Researcher: The target is a winged helix-turn-helix domain-containing protein from Thermodesulfobacteriota.

Target sequence: MTASTQRMTIMCHLQRFRTLNTLESREILDVLHPAARVMELRRSGIKIDTVWTFEAAHIGGRRHRVACYILGDEEVQP

Starting nanobody sequence: QVQLVETGGGLVQPGGSLRLSCTASGFTKSSNYRTWYRQAPGKQRELVAVIYNNLNETNYTDSVRGRFTISRDNTKNMVYLQMNSLKPEDTAVYYCNVFSTRSWGQGTQVTVSS

The predicted pose of the binder on its target:
């Protein structure tokens, strides 16, 4: 999957669902490393916020920080 | 405020062509990309095409790939969508926009009917 295809796949997902975490990116979108693609989209002017979430600690009691990308609004006026 | 004006829609037979145009005012130089969306009656608005000026890249949804071409004229601050080999399922109101805005223009109606 090319970087161009990955960017379009991420954009389509964000357009429909407004959020994308790294687990969804890997498992649903087959985009293993979304961070670089998100950086490229941000450089193009797309408003994408990154927040950190945690996986459930029910498996082995461990917690993993997972990036979650959230589509922001381009034009929000008071 | 962004004001987006789409033009070029119309009634066309299957297999025909149309060229849509988009003018944006307000902040057009703040973004290095433009998008086209469409919304068919009773359906959710969907992404159709994107052009990233800073990446020299265009992309399309699978249903229009090979038939539609997005382009940009930076000197006129215009974005175009050339639509060839039109099909009845392309019937929709077409909008140009930036990806994450909530401001939408009136759109331009494209009707593909025999």
């Amino acid at each position: 999957m090319t970087a161009s295809t990955q960017r379009m796949t991420i954009m389509c997902h964000l357009q429909r669902f407004r959020t994308l975490n790294t687990l969804e990116s890997r498992e649903i979108l087959d985009v293993l490393h979304p961070a670089a693609r998100v950086m490229e989209l941000r450089r193009s002017g797309i408003k994408i916020d990154t927040v950190w979430t945690f996986e459930a600690a029910h498996i082995g009691g461990r917690r993993h920080r997972v990036a979650c990308y959230i589509l922001g609004d381009e034009e929000v006026q008071p | 405020q962004v004001q987006l004006v789409e033009t070029g829609g119309g009634l066309v037979q299957p297999g025909g062509s149309l060229r849509l145009s988009c003018t944006a005012s307000g902040f057009t130089k703040s973004s290095n990309y433009r998008t086209w969306y469409r919304q068919a009656p009773g359906k959710q608005r969907e992404l159709v095409a994107v052009i990233y000026n800073n990446l020299n890249e265009t992309n399309y949804t699978d249903s229009v790939r090979g038939r539609f071409t997005i382009s940009r004229d930076n000197t006129k601050n215009m974005v175009y969508l050339q639509m060839n080999s039109l099909k009845p399922e392309d019937t929709a109101v077409y909008y140009c926009n930036v990806f994450s805005t909530r401001s939408w223009g009136q759109g331009t109606q494209v009707t593909v009917s025999s």

Modeller: The structures and binding effects discussed here, however believable, are computed rather than measured.

Researcher: What happens with Y33N in the binder's CDR1, plus S100G and T101R in CDR3?

Modeller: This variant is predicted to bind far more tightly and becomes the current lead. Tyr33 lies against target Ser44, Gly45 and Ile46, which the smaller Asn33 only grazes. Gly100 gives up serine's contacts with target Leu71, Gly72 and Asp73 but keeps a backbone hydrogen bond to Glu74, where binder Arg101 now rests. Smaller side chains may help the loops settle, though this variant alone cannot assign the credit.

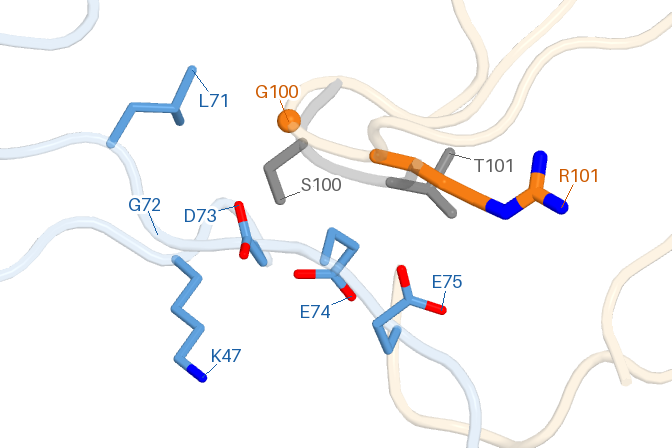
S100G and T101R near target Leu71, Asp73 and Glu74, with old side chains gray, new ones orange and target residues blue. Each close-up shows one of several predicted models, with close polar atoms joined by dashes; the text counts only contacts that most of the models share.

Researcher: What about V50W, L55N and E57Q, all in CDR2?

Modeller: Predicted binding is greatly reduced, and the model cannot place the binder reliably. In the current lead, Val50 touches target Met11, Leu55 touches target Ser44, and Glu57 forms a salt bridge with target Arg7. Crowding by tryptophan or loss of the negative charge could be responsible.

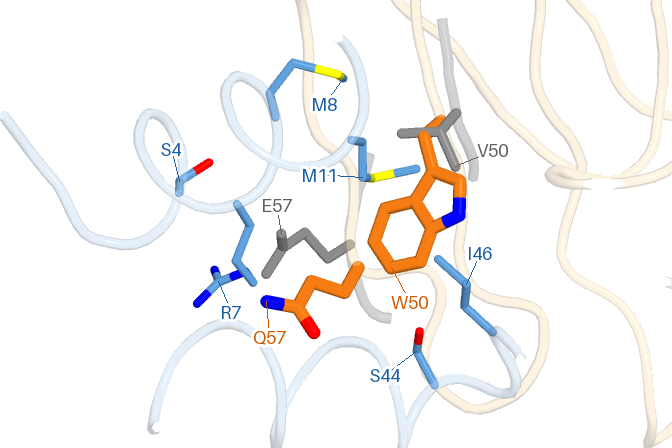
V50W and E57Q, with target Arg7, Met8 and Met11.

Researcher: And F99I, G100S and R101P in CDR3?

Modeller: Predicted binding is about unchanged, so the current lead stays. The binder shifts: Ile99 lacks phenylalanine's contact with target Met11, Ser100 trades the bond to target Glu74 for one to the Lys47 backbone, and Pro101 hardly reaches Glu74. New hydrogen bonds from binder Asn33 and Tyr52 may offset the losses.

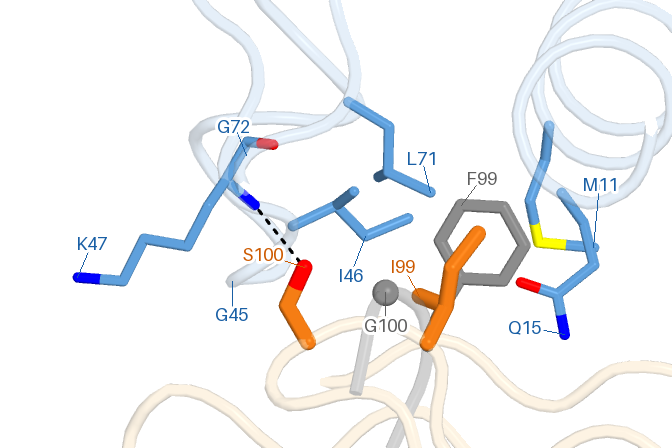
F99I and G100S, with target Met11, Gln15, Ile46 and Lys47.

Researcher: How does S30W in CDR1 fare?

Modeller: It is a poorer predicted binder. Neither serine nor tryptophan keeps a consistent contact with the target here, and binder Thr28 gains a hydrogen bond to the backbone of target Gln77. The contacts do not explain the decline.

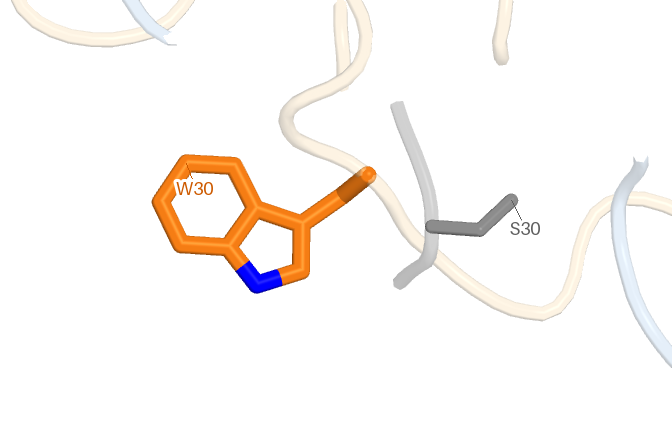
S30W, with the old binder laid onto the new pose and no target residue close enough to draw.

Researcher: What does G100S in CDR3 do by itself?

Modeller: The variant is predicted to bind more weakly. Serine again meets target Leu71, Gly72 and Asp73, but the backbone-to-backbone bond with Glu74 goes, as does binder Tyr37's hydrogen bond to target Gln15. Glycine's flexibility may suit this loop better than added side-chain contacts, at least between Phe99 and Arg101.

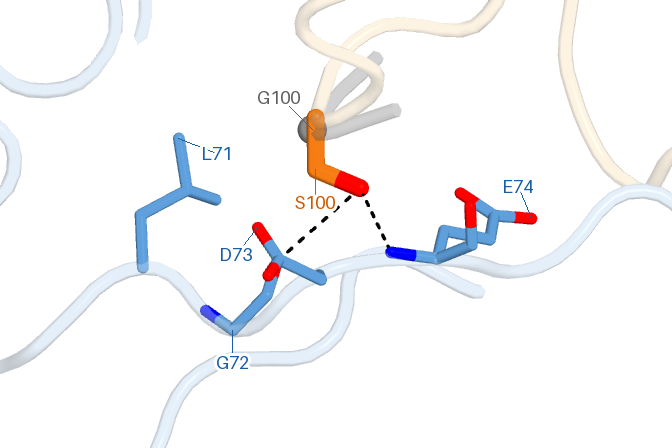
G100S, with target Leu71, Gly72, Asp73 and Glu74.

Researcher: What about T58P in CDR2?

Modeller: Predicted binding is improved, and this becomes the current lead. Neither threonine nor proline engages the target. Elsewhere, binder Phe99 gains contact with target Leu14, while binder Val2 and Phe27 leave target Val76. Proline restricts the backbone and may steady CDR2, but the contacts offer no clear explanation.

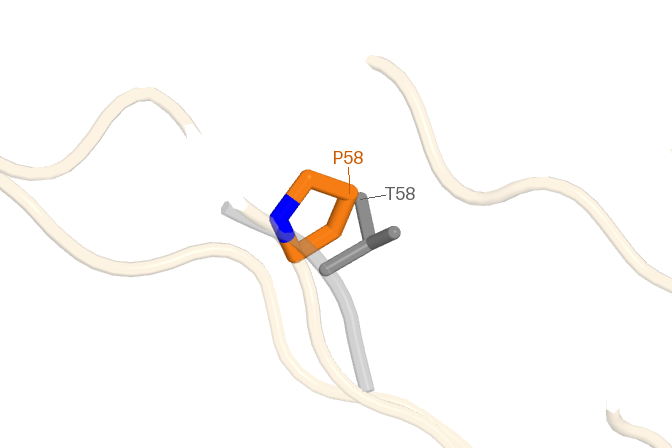
T58P, with no target residue close enough to draw.

Researcher: And N32Y in CDR1 with N53K and N56A in CDR2?

Modeller: The variant is a better predicted binder and takes over as the current lead. Tyr32 reaches target Val76 and Ala56 meets target Ser44, where neither asparagine has a lasting contact. Lys53 lies against target Gly45, replacing Asn53's backbone bond with Ser44. The added nonpolar contact may help, but the mutations' effects cannot be separated.

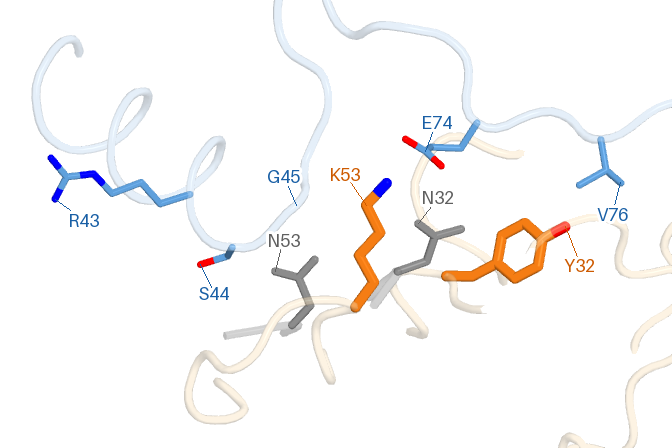
N53K and N32Y, with target Ser44, Gly45 and Val76.

Researcher: What comes of Y52F in CDR2?

Modeller: By the model, the variant is far less likely to bind. Tyr52 sits against target Met11, Ser44 and Ile46, whereas phenylalanine keeps Met11 and Ser44 but loses Ile46. Only the hydroxyl is removed, so it may help position the ring on this partly polar surface, although no hydrogen bond from it to the target appears in the current lead.

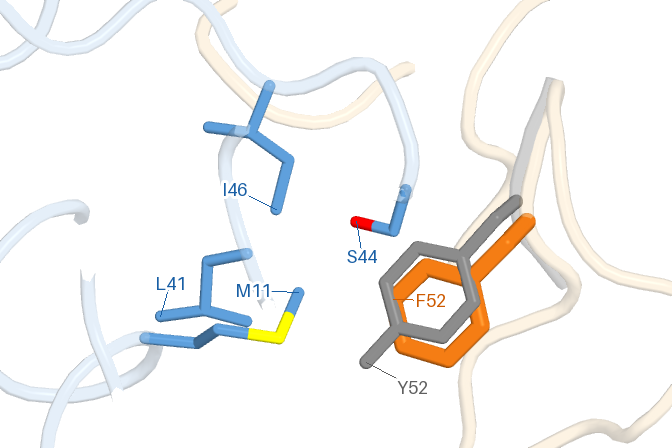
Y52F, with target Met11, Leu41, Ser44 and Ile46.

Researcher: How about N33T, N59L and R102W, one in each CDR?

Modeller: Predicted binding is reduced. Thr33 and Leu59 lose the asparagines' hydrogen bonds to the target backbone at Gly45 and Ser4, respectively. Trp102 finds target Gln77 and Pro78, but arginine's salt bridge with target Asp73 disappears. The new contacts apparently fail to make up for these polar links.

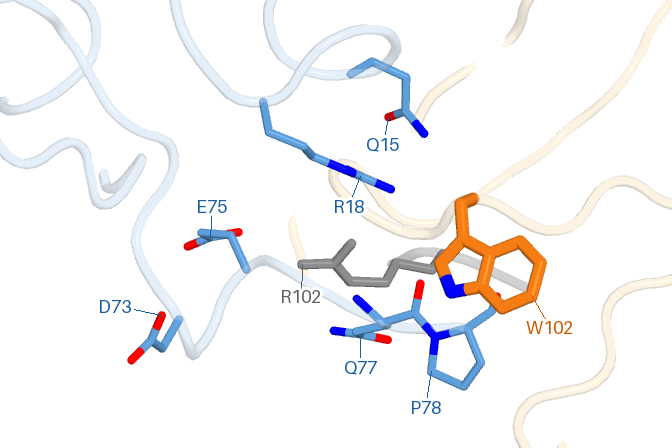
R102W, with target Arg18, Asp73, Gln77 and Pro78.

Researcher: And K29S in CDR1, K53R in CDR2 and F99Y in CDR3?

Modeller: This is about as good a predicted binder as the current lead, which is retained. Position 29 stays clear of the target. Arg53 adds a hydrogen bond to target Gly45 and a salt bridge with Glu74. Tyr99 keeps the ring's contacts and bonds to the backbone of target Met11, while binder Leu47 loses target Cys12. Extra polar bonds need not bring a net gain, perhaps because the groups must first shed water.

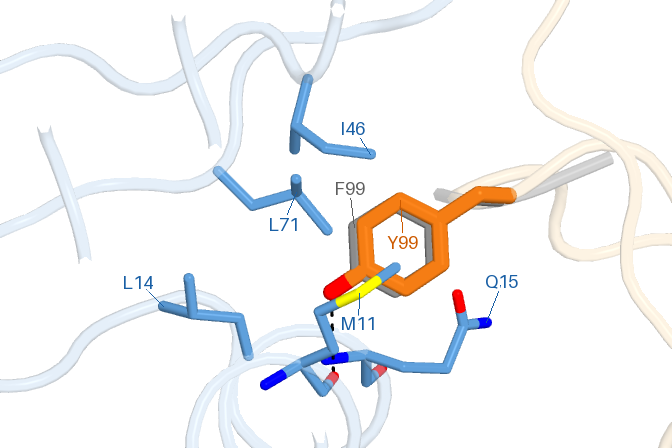
F99Y, with target Met11, Gln15, Ile46 and Leu71.

Researcher: What if Y52F comes with K53R and N54I in CDR2?

Modeller: That combination is predicted to bind far more weakly. Ile54 still touches target Ser44 but loses Asn54's hydrogen bonds to the backbone of target Arg43 and Ser44, and Arg53 only skims that region. Phe52 keeps target Ile46 this time, so that contact alone is not enough. The missing hydroxyl and the lost bonds may both contribute.

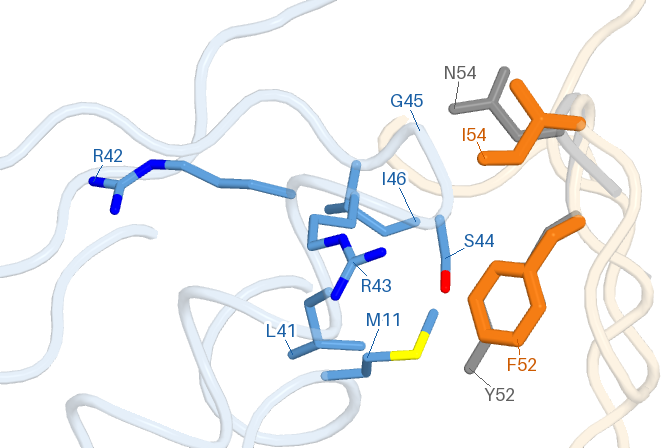
Y52F and N54I, with target Met11, Arg43, Ser44 and Ile46.

Researcher: What does Y52E do?

Modeller: It makes a poorer predicted binder. Glutamate forms a salt bridge with target Arg7 but gives up the ring's contacts with Met11, Ser44 and Ile46. The drop is smaller than with phenylalanine, which suggests that polarity matters here alongside shape.

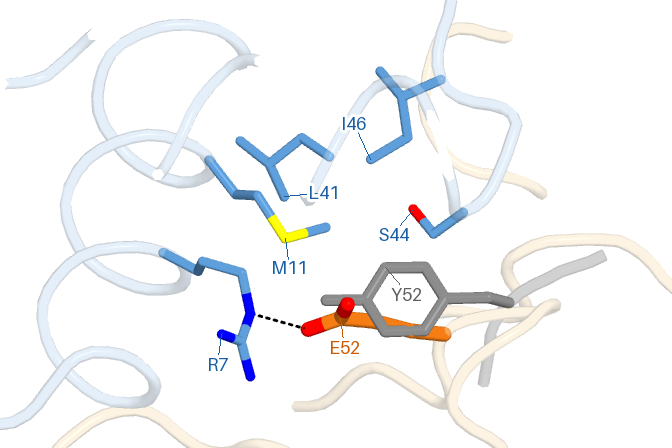
Y52E, with target Arg7, Met11, Ser44 and Ile46.

Researcher: And V50L in CDR2?

Modeller: Predicted binding is sharply reduced. Leucine touches target Met11 as valine does, but binder Tyr52 loses its own contact with that methionine. The longer side chain may displace its neighbour, and limited room would also fit the result for the variant containing V50W.

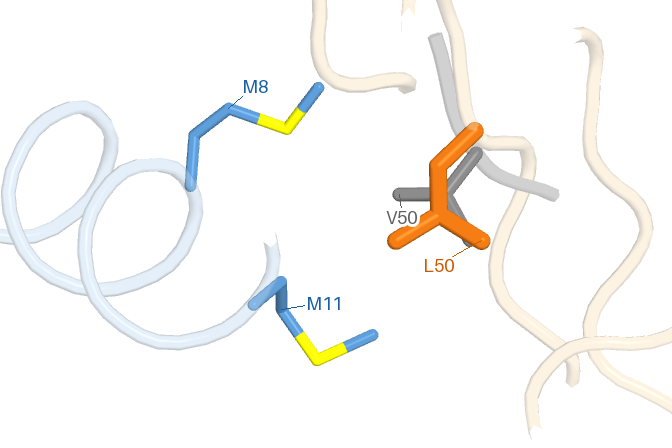
V50L, with target Met8 and Met11.

Researcher: How do T28A and N33F in CDR1 fare with R102K in CDR3?

Modeller: The variant is a much poorer predicted binder. Ala28 loses threonine's faint contact with target Val76 and Gln77. Phe33 stays against target Ile46 without the hydrogen bond to Gly45. Lys102 remains near target Arg18 and Asp73 but forms no salt bridge, despite keeping the positive charge. These polar losses are plausible causes, though neither is isolated.

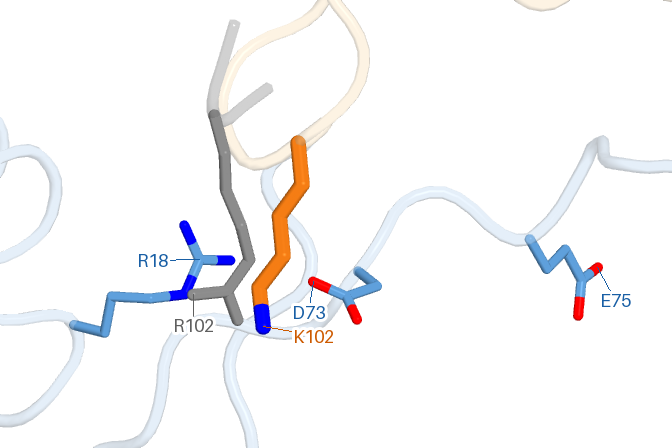
R102K, with target Arg18, Asp73 and Glu75.

Researcher: What about S31L in CDR1 with K53R and N54V in CDR2?

Modeller: Binding is much less likely, by the model, and no dependable arrangement of the complex emerges. Ser31 has no regular target contact in the current lead, and K53R appears in an earlier neutral variant. Suspicion therefore falls on replacing Asn54, which bonds to the backbone of target Arg43 and Ser44, though Leu31 could also contribute.

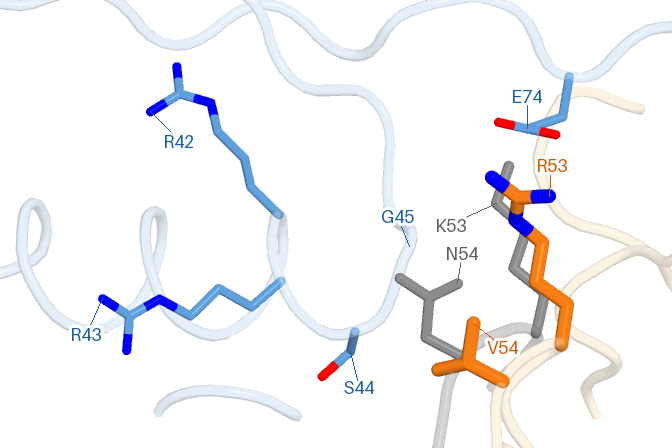
N54V and K53R, with the variant laid onto the earlier design's pose beside target Arg43, Ser44 and Gly45.

Researcher: And N33H in CDR1 with F99Y and R102Q in CDR3?

Modeller: This variant is predicted to bind much more weakly, and its placement is too uncertain to read contacts from. F99Y is tolerated in an earlier combination, so the likelier causes are disturbing Asn33's hydrogen bond to target Gly45 and removing Arg102's salt bridge with target Asp73.

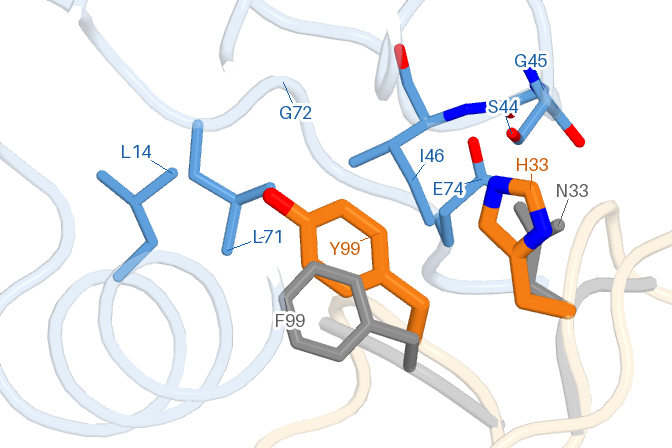
F99Y and N33H, with the variant laid onto the earlier design's pose beside target Gly45, Ile46 and Leu71.

Researcher: What happens with R101F in CDR3?

Modeller: Predicted binding is essentially unchanged, and the mutation is not carried forward. Both residues hydrogen-bond to target Gln15 through their own backbone, which may explain why such different side chains are tolerated. Phenylalanine also touches target Val76, while binder Val2 moves from there to target Pro78.

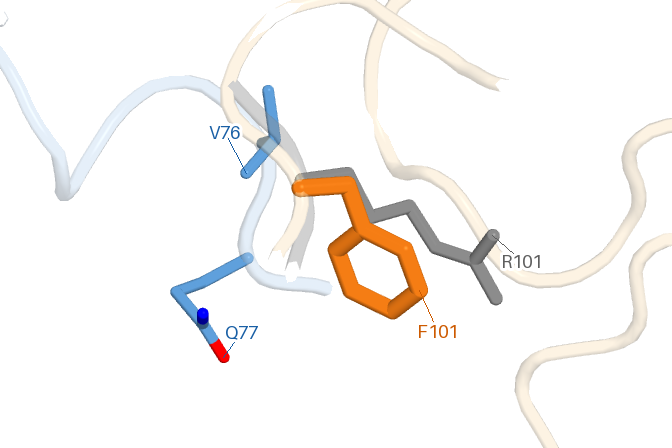
R101F, with target Val76 and Gln77.

Researcher: Which design is best overall?

Modeller: The current lead, carrying N32Y, Y33N, N53K, N56A, T58P, S100G and T101R. It is predicted to bind far more tightly than the starting nanobody, with a confidently modelled interface.

Final sequence: QVQLVETGGGLVQPGGSLRLSCTASGFTKSSYNRTWYRQAPGKQRELVAVIYKNLAEPNYTDSVRGRFTISRDNTKNMVYLQMNSLKPEDTAVYYCNVFGRRSWGQGTQVTVSS

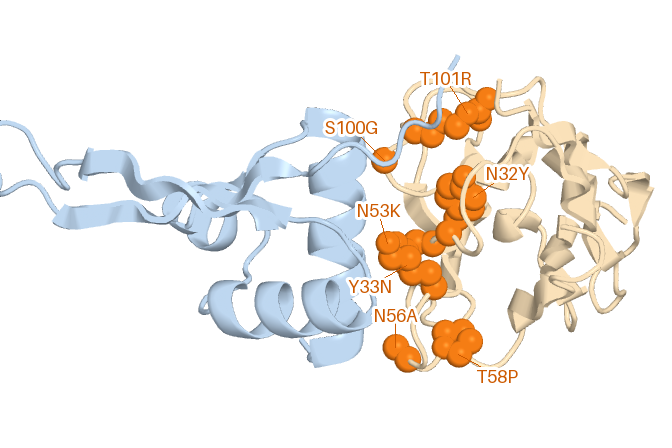
The whole final complex, with the target pale blue, the binder pale orange and side chains that differ from the start as orange spheres.

Researcher: What does this target want from a binder?

Modeller: The predictions favor a close fit around target Met11 and Ile46, supplied by binder Leu47, Val50, Tyr52 and Phe99. Position 50 does best with small valine and position 52 with tyrosine, hydroxyl included. Position 99 seems to accept other large, mostly nonpolar side chains, at least in combination. Framework Tyr37 and Trp104 cover target Gln15.

Around that patch, they favor asparagines at binder positions 33, 54 and 59 that bond to the target backbone, glycine at 100, and arginine at 102 to pair with target Asp73. The evidence for those asparagines and Arg102 comes only from combined mutations. Pro58 helps without touching the target, and Tyr32, Lys53 and Ala56 help as a group.

They disfavor enlarging position 50, replacing Tyr52, and exchanging the polar anchors for hydrophobic side chains. An added hydrogen bond or salt bridge does not by itself mean tighter predicted binding.